Scientist: The target is pleckstrin homology domain-containing family S member 1-like isoform X1, from Misgurnus anguillicaudatus.

Target sequence: MCSKNAAANVEEMHTGFLYKSPPAVLRKNRISWKRRLFVLVKTSDSNFELRYYRNNKKKTLIKSIDVSSITELDCPKNDPFIEWICKAFKCTPSSVLFMKAENPKNKVQREYFFIGETSLEADGWFNALLQVRKTQQKT

Starting binder sequence: QSLDDELDQLELRYDDLKIQMVGSIDEIQDSGMSDKEKQVEKNKVRRYYGKLIAKTVARMREVLALMAQ

Structure prediction before any mutation:
Amino acid sequence: MCSKNAAANVEEMHTGFLYKSPPAVLRKNRISWKRRLFVLVKTSDSNFELRYYRNNKKKTLIKSIDVSSITELDCPKNDPFIEWICKAFKCTPSSVLFMKAENPKNKVQREYFFIGETSLEADGWFNALLQVRKTQQKT
Amino acid sequence: QSLDDELDQLELRYDDLKIQMVGSIDEIQDSGMSDKEKQVEKNKVRRYYGKLIAKTVARMREVLALMAQ
């Protein structure tokens, strides 16, 4: 069920906590992976953003990622880095998502690995992101 | 919790510096300079942003070390 926040006047499509990978140069530093509140929002009929915040009250927005900038969304399988993640976080590969976003002006890429507390949470995020990307591609 | 906040800002700066560097290189490529001049100017841009990126990464590593104490 989508919820609406009167202060923001945006429709929330999905919300939950995920660990987020740091920039690639810091990947194998466990402390650099941060647990953040993620909110997938619909900002207009055809625009969606993935936002993440420092705390669960949505007071400190860290970054907003335009869903139209997402070029790859995957449940990774055969990546040696997944073995490191699973050991460091004591999770299964099914709890891990991969997302690649691309800057529209110059095609600079940013890779994200997300880790859900459970595989069910990771599946929920994968399906939510996939669905809004499909909606955005219809226009 | 200024270290955690600083790490967030450093991550955003790192990403922004990469975007700015490539944007500047693209502007040089699209200019009316000769190919030789373009290569010289692109190398200047890479050195400039390379230094800024290296400083940003060094501070991120320092902050992480402080947080590990």
């Amino acid at each position: 069920m989508c919820s609406k926040n009167a202060a923001a006047n945006v429709e929330e499509m999905h919300t939950g906590f995920l660990y987020k990978s740091p920039p690639a140069v810091l990947r194998k530093n466990r402390i650099s992976w941060k647990r953040r509140l993620f909110v997938l929002v619909k900002t207009s009929d055809s625009n969606f953003e993935l936002r993440y915040y420092r705390n669960n009250k949505k007071k400190t927005l860290i970054k907003s990622i335009d869903v139209s900038s997402i070029t790859e969304l995957d449940c990774p399988k055969n990546d040696p880095f997944i073995e490191w993640i699973c050991k460091a976080f004591k999770c299964t590969p099914s709890s891990v998502l991969f997302m690649k976003a691309e800057n529209p002006k110059n095609k600079v890429q940013r890779e994200y690995f997300f880790i859900g507390e459970t595989s069910l949470e990771a599946d929920g995020w994968f399906n939510a992101l996939l669905q809004v990307r499909k909606t955005q591609q219809k226009t | 919790q200024s270290l955690d906040d600083e790490l967030d800002q450093l991550e955003l700066r790192y990403d922004d510096l990469k975007i700015q560097m490539v944007g500047s290189i693209d502007e040089i490529q699209d200019s009316g300079m000769s190919d030789k001049e373009k290569q010289v100017e692109k190398n200047k841009v890479r050195r400039y942003y390379g230094k800024l990126i290296a400083k940003t990464v060094a501070r991120m590593r320092e902050v992480l070390a402080l947080m590990a104490q």

Colleague: All structures and outcomes here are computed predictions, untested by experiment.

Scientist: Does lysine in place of the binder's Val57 leave the target bound more firmly?

Colleague: No, far less firmly, by prediction. Both side chains reach from helix 2 to target Val25, but lysine brings a charge to a nonpolar contact, which probably suits it poorly.

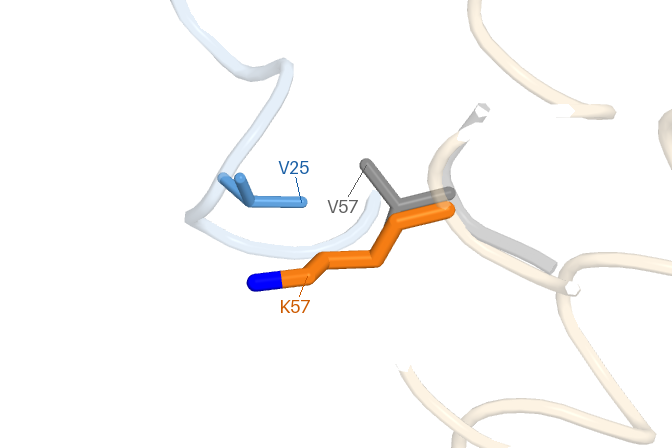
Lysine in place of Val57 beside target Val25, with the old side chain gray, the new one orange and target residues blue. In every panel, a dashed line is a polar contact in that particular model; the description keeps to bonds found in a majority of the models.

Scientist: Should I worry about glutamine in place of Asp4 with tryptophan in place of Asp15?

Colleague: Yes, binding is predicted to worsen greatly, and the binder has no reliable placement. In helix 1, Asp4 forms salt bridges with target Lys34 and Arg36, and Asp15 with target Lys63 and Arg110. Removing those negative charges is a plausible cause.

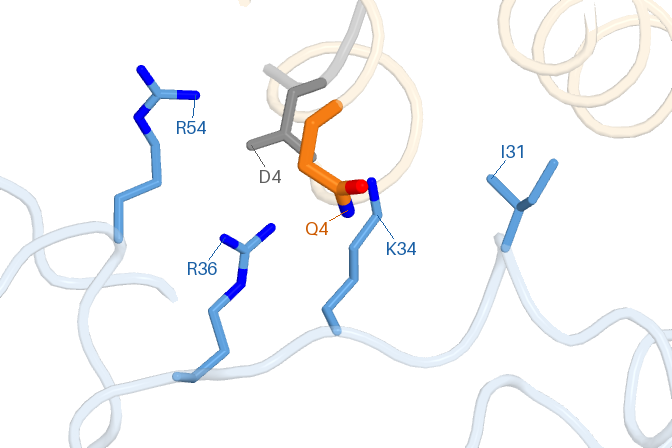
Glutamine in place of Asp4, overlaid on the earlier pose, near target Lys34, Arg36 and Arg54.

Scientist: Does the variant with isoleucine in place of Leu7 outperform our reference, the best design so far?

Colleague: No, predicted binding is on par. Either helix 1 side chain only grazes target Lys34, so the swap changes little locally, though binder Met67 loses contact with target Ile31.

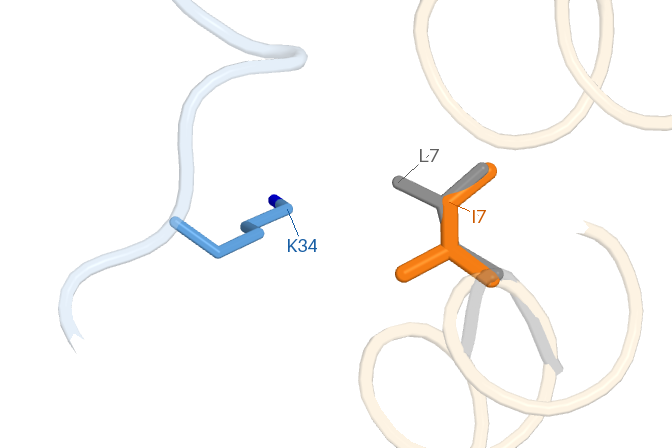
Isoleucine in place of Leu7 near target Lys34.

Scientist: Is the hold firmer with glutamate in place of Asp5 and phenylalanine in place of Leu7?

Colleague: Yes, it is predicted to be firmer, and this becomes the reference. Glu5 still rests against target Arg54, without the salt bridge. Phe7 reaches target Leu26, Ser32 and Lys34, so its ring may fill space that leucine leaves empty, though the replacements aren't tested separately.

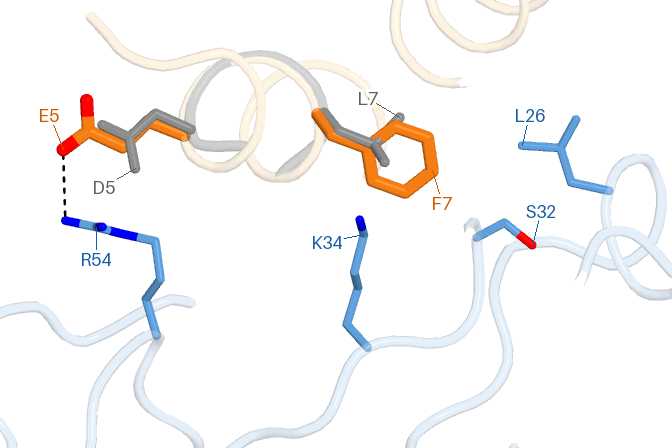
Phenylalanine in place of Leu7 and glutamate in place of Asp5, with target Leu26, Ser32, Lys34 and Arg54.

Scientist: Could glycine in place of Val22, aspartate in place of Gly23 and valine in place of Asp26 wreck binding?

Colleague: No, they should enhance it, and all three carry forward. This stretch of helix 1 faces target Asn106. Gly22 gives up most of valine's contact with that residue and target Val108, but Asp23 now hydrogen-bonds to Asn106 and Val26 nestles against it. Those gains may outweigh the loss.

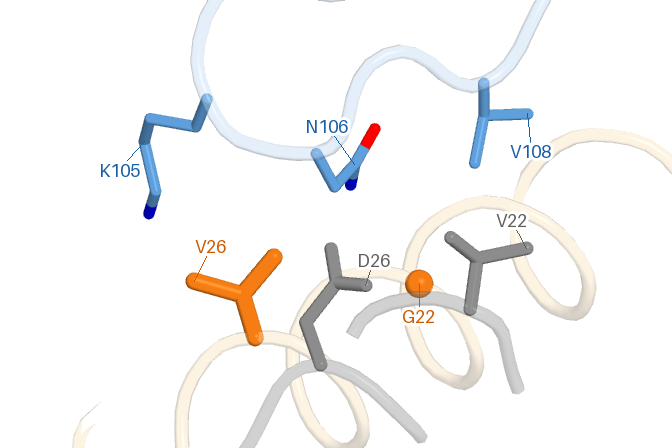
Glycine in place of Val22 and valine in place of Asp26, near target Lys105, Asn106 and Val108.

Scientist: Do serine in place of Phe7, tryptophan in place of Asp15 and leucine in place of Gly22 beat the reference?

Colleague: No, the variant is predicted to underperform badly. Ser7 trades the ring's packing for a hydrogen bond to target Lys34. Trp15 lies against target Val108 and Arg110 but cannot keep aspartate's salt bridges. Leu22 adds contact with target Asn106 and Val108, apparently too little to compensate.

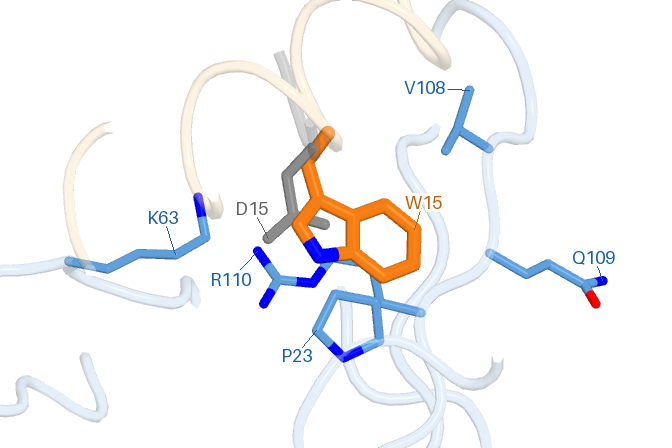
Tryptophan in place of Asp15, near target Lys63, Val108 and Arg110.

Scientist: I'm curious whether glutamate in place of Met67 tightens binding.

Colleague: It does in the prediction, giving a new reference. Near the end of helix 2, methionine's contact with target Ile31 gives way to a salt bridge with target Lys34. Another acid seems to suit this positively charged surface.

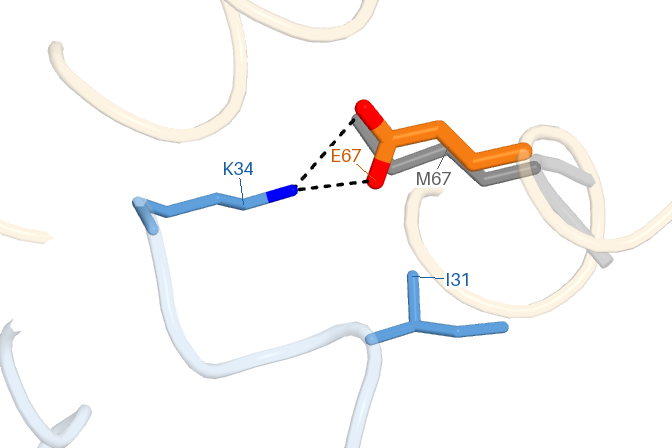
Glutamate in place of Met67, with target Ile31 and Lys34.

Scientist: Is there a risk in histidine in place of Tyr14, glutamate in place of Asp15 and methionine in place of Glu67?

Colleague: Yes, predicted binding falls sharply. His14 still meets target Pro23, and Glu15 keeps the bridges to target Lys63 and Arg110. Met67 loses the bridge to target Lys34, and binder Glu11 loses one to target Arg110. Undoing Glu67 probably contributes, but the other replacements may too.

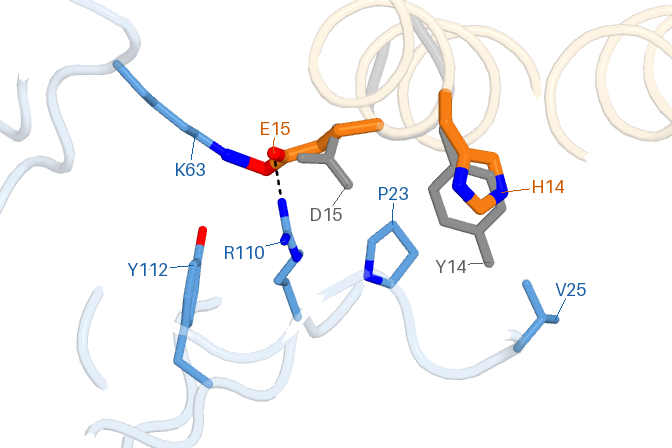
Glutamate in place of Asp15 and histidine in place of Tyr14, with target Pro23, Lys63 and Arg110.

Scientist: Would aspartate in place of Glu5, leucine in place of Phe7 and glycine in place of Asp23 outperform the reference?

Colleague: No, they fall far short in predicted binding. Asp5 regains its bridge to target Arg54, but Leu7 only brushes target Lys34, and Gly23 loses the contact with target Lys105 and the hydrogen bond to target Asn106. The restored bridge seems a poor exchange.

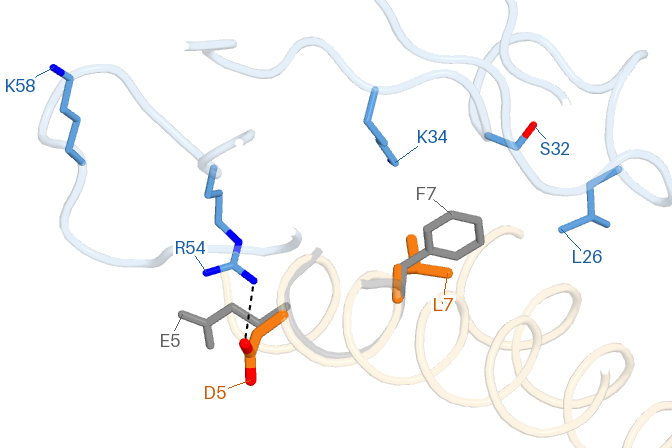
Leucine in place of Phe7 and aspartate in place of Glu5, near target Leu26, Ser32, Lys34 and Arg54.

Scientist: Does tyrosine in place of Lys18 give a firmer grip?

Colleague: No, the modelled grip is about as firm. This helix 1 position seems peripheral: lysine skims target Val108 and Gln109, and tyrosine only Val108. Binder Asp23 gains a bridge to target Lys105, without evident benefit.

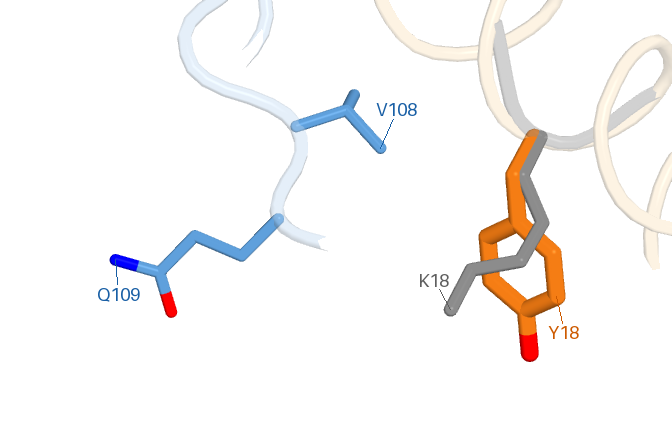
Tyrosine in place of Lys18 near target Val108 and Gln109.

Scientist: Should alanine in place of Glu11, alanine in place of Val26 and histidine in place of Arg61 concern me?

Colleague: Yes, binding is expected to weaken. Ala11, in helix 1, still touches target Pro23 but loses the bridges to target Lys20 and Arg110. Ala26 no longer holds against target Asn106. His61, in helix 2, stays on target Leu26 but lacks arginine's hydrogen bond to the backbone of target Val25. Any of these losses could matter.

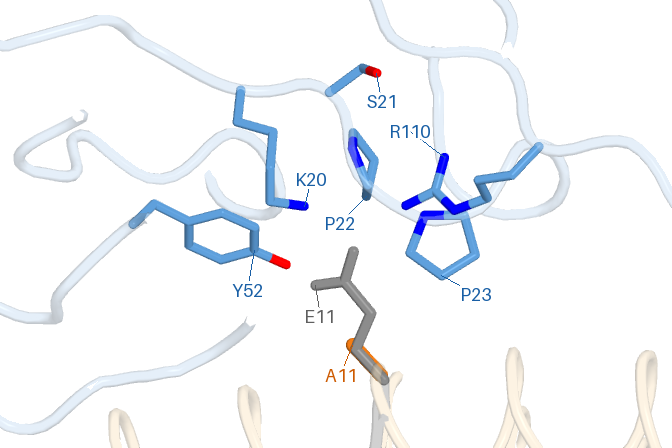
Alanine in place of Glu11, near target Lys20, Pro23 and Arg110.

Scientist: Is it fair to say phenylalanine in place of Tyr14 improves on the reference?

Colleague: No, predicted performance is level. Both rings sit against target Pro23, which suggests the hydroxyl adds little.

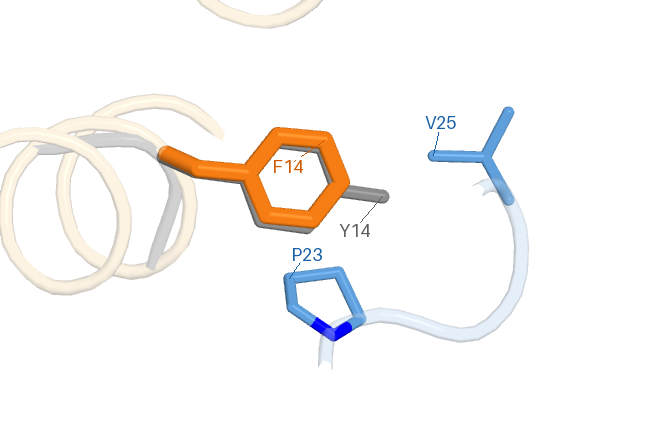
Phenylalanine in place of Tyr14 near target Pro23 and Val25.

Scientist: Is the target held more firmly with aspartate in place of Glu5, leucine in place of Phe7 and valine in place of Gly22?

Colleague: No, much less firmly in the prediction. Asp5 bridges to target Arg54 and Val22 contacts target Asn106 and Val108, but the ring's packing disappears, as do binder Asp4's bridges to target Arg36 and Arg54. Every variant that gives up Phe7 fares much worse, which points to its importance, although it never changes alone.

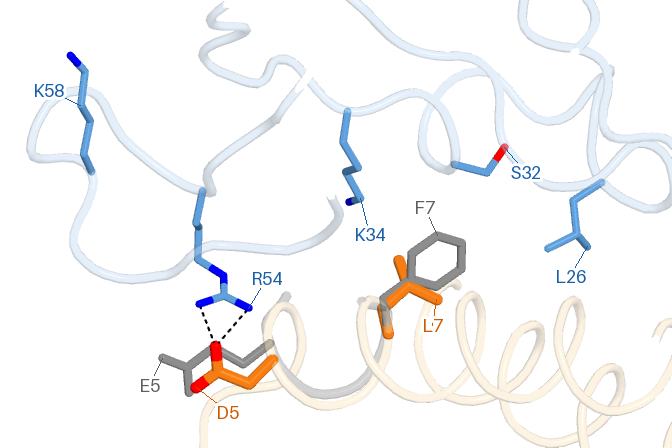
Leucine in place of Phe7 and aspartate in place of Glu5, beside target Leu26, Ser32, Lys34 and Arg54.

Scientist: Might phenylalanine in place of both Tyr14 and Leu64 do harm?

Colleague: Yes, predicted binding worsens. Phe14 keeps its contact with target Pro23 and is neutral alone, so suspicion falls on Phe64 in helix 2. Leucine fits against target Ile31 and Ser32, whereas the ring meets target Asn29, and binder Arg61 loses its hydrogen bond to the target backbone. The ring may be too bulky.

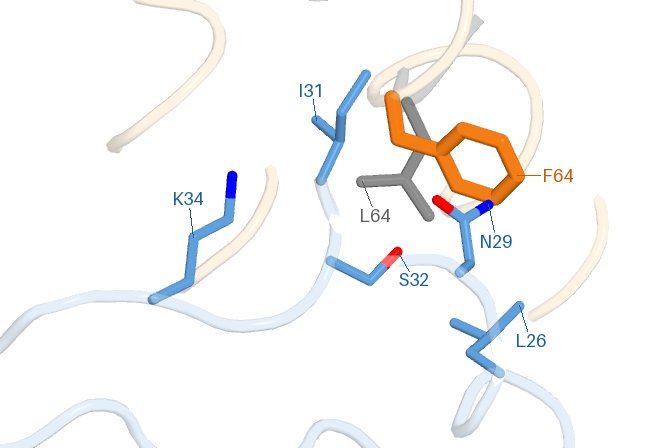
Phenylalanine in place of Leu64, near target Asn29, Ile31 and Ser32.

Scientist: Does the variant with tryptophan in place of Glu11 come out ahead?

Colleague: No, far behind in predicted binding. Tryptophan spreads across the target from Lys20 to Pro23 but forfeits the bridges to Lys20 and Arg110. Binder Asp4, Phe7 and Arg61 also lose contacts. Broader packing apparently cannot substitute for the charge.

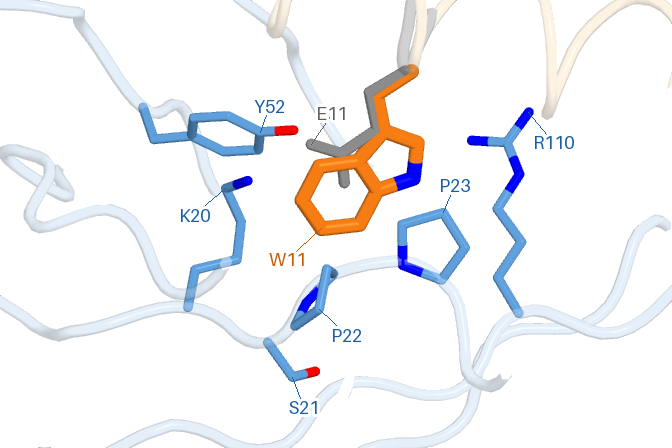
Tryptophan in place of Glu11, with target Lys20, Ser21, Pro22, Pro23 and Arg110.

Scientist: And does tyrosine in place of Leu12 strengthen the hold?

Colleague: No, the computed hold is much the same. Either residue leans from helix 1 onto target Lys63, so the ring seems tolerated without adding anything.

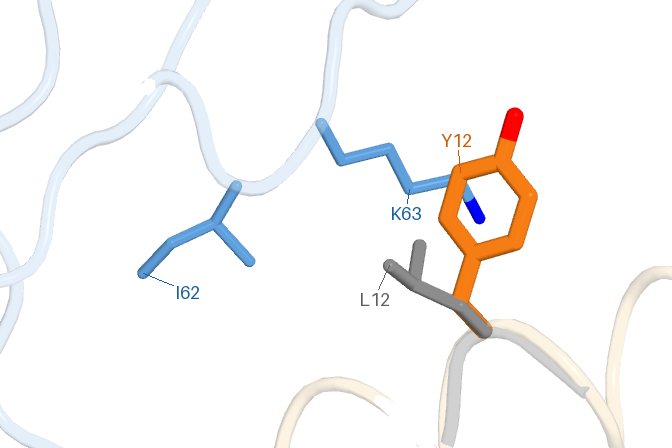
Tyrosine in place of Leu12 near target Ile62 and Lys63.

Scientist: Should I be uneasy about glutamate in place of Asp23 with phenylalanine in place of Met60?

Colleague: Yes, binding is predicted to decline. The longer Glu23 loses the hydrogen bond to target Asn106 and the contact with target Lys105. Phe60, in helix 2, covers target Pro23 and Leu26 as methionine does, but binder Arg61 loses its bond to the target backbone. Either replacement could be responsible.

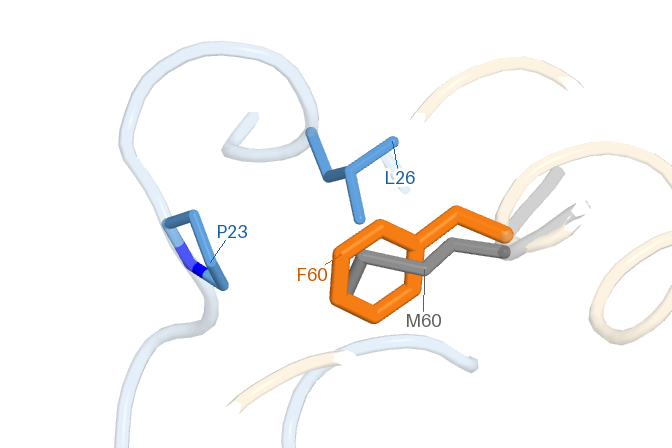
Phenylalanine in place of Met60 beside target Pro23 and Leu26.

Scientist: Do arginine in place of Glu11 and glycine in place of Asp23 outperform the reference?

Colleague: No, predicted binding is far poorer, with no dependable binding position. Arginine would put a positive charge where glutamate pairs with target Lys20 and Arg110, and glycine has no side chain to bond with target Asn106. Repulsion and lost contacts may both contribute.

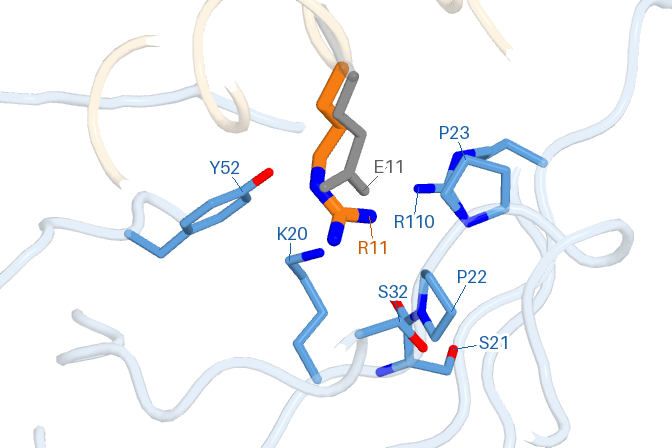
Arginine in place of Glu11, overlaid on the earlier pose, near target Lys20, Pro23 and Arg110.

Scientist: Which design is best overall?

Colleague: The one that carries Glu5, Phe7, Gly22, Asp23, Val26 and Glu67. It is predicted to bind far better than the start, with a confidently modelled interface.

Final sequence: QSLDEEFDQLELRYDDLKIQMGDSIVEIQDSGMSDKEKQVEKNKVRRYYGKLIAKTVARMREVLALEAQ

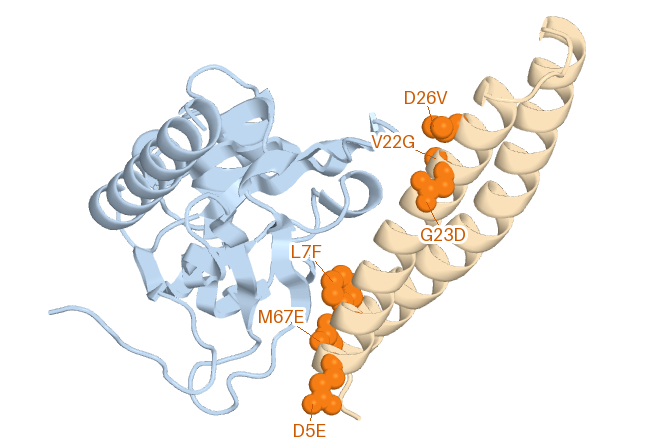
The whole final complex, with the target pale blue, the binder pale orange and side chains that differ from the start as orange spheres.

Scientist: So what does this target want from a binder?

Colleague: The predictions favor acids facing its lysines and arginines. Binder Asp4 and Asp8 pair with target Arg36 and Arg54, Glu11 with target Lys20 and Arg110, Asp15 with target Lys63 and Arg110, and Glu67 with target Lys34.

They also favor well-fitted nonpolar side chains: binder Phe7, Val57, Met60 and Leu64 against the target's stretch from Pro23 to Ser32, with binder Arg61 bonding to its backbone. Binder Ile19, Asp23 and Val26 engage the region around target Asn106, though the support for Phe7, Asp23 and Val26 comes from combined replacements.

Binder position 14 accepts tyrosine or phenylalanine, and positions 12 and 18 tolerate tyrosine without gain. The predictions argue against removing the acids at 11, 15 or 67, putting lysine at 57, shrinking Phe7 and, probably, placing a bulky ring at 64.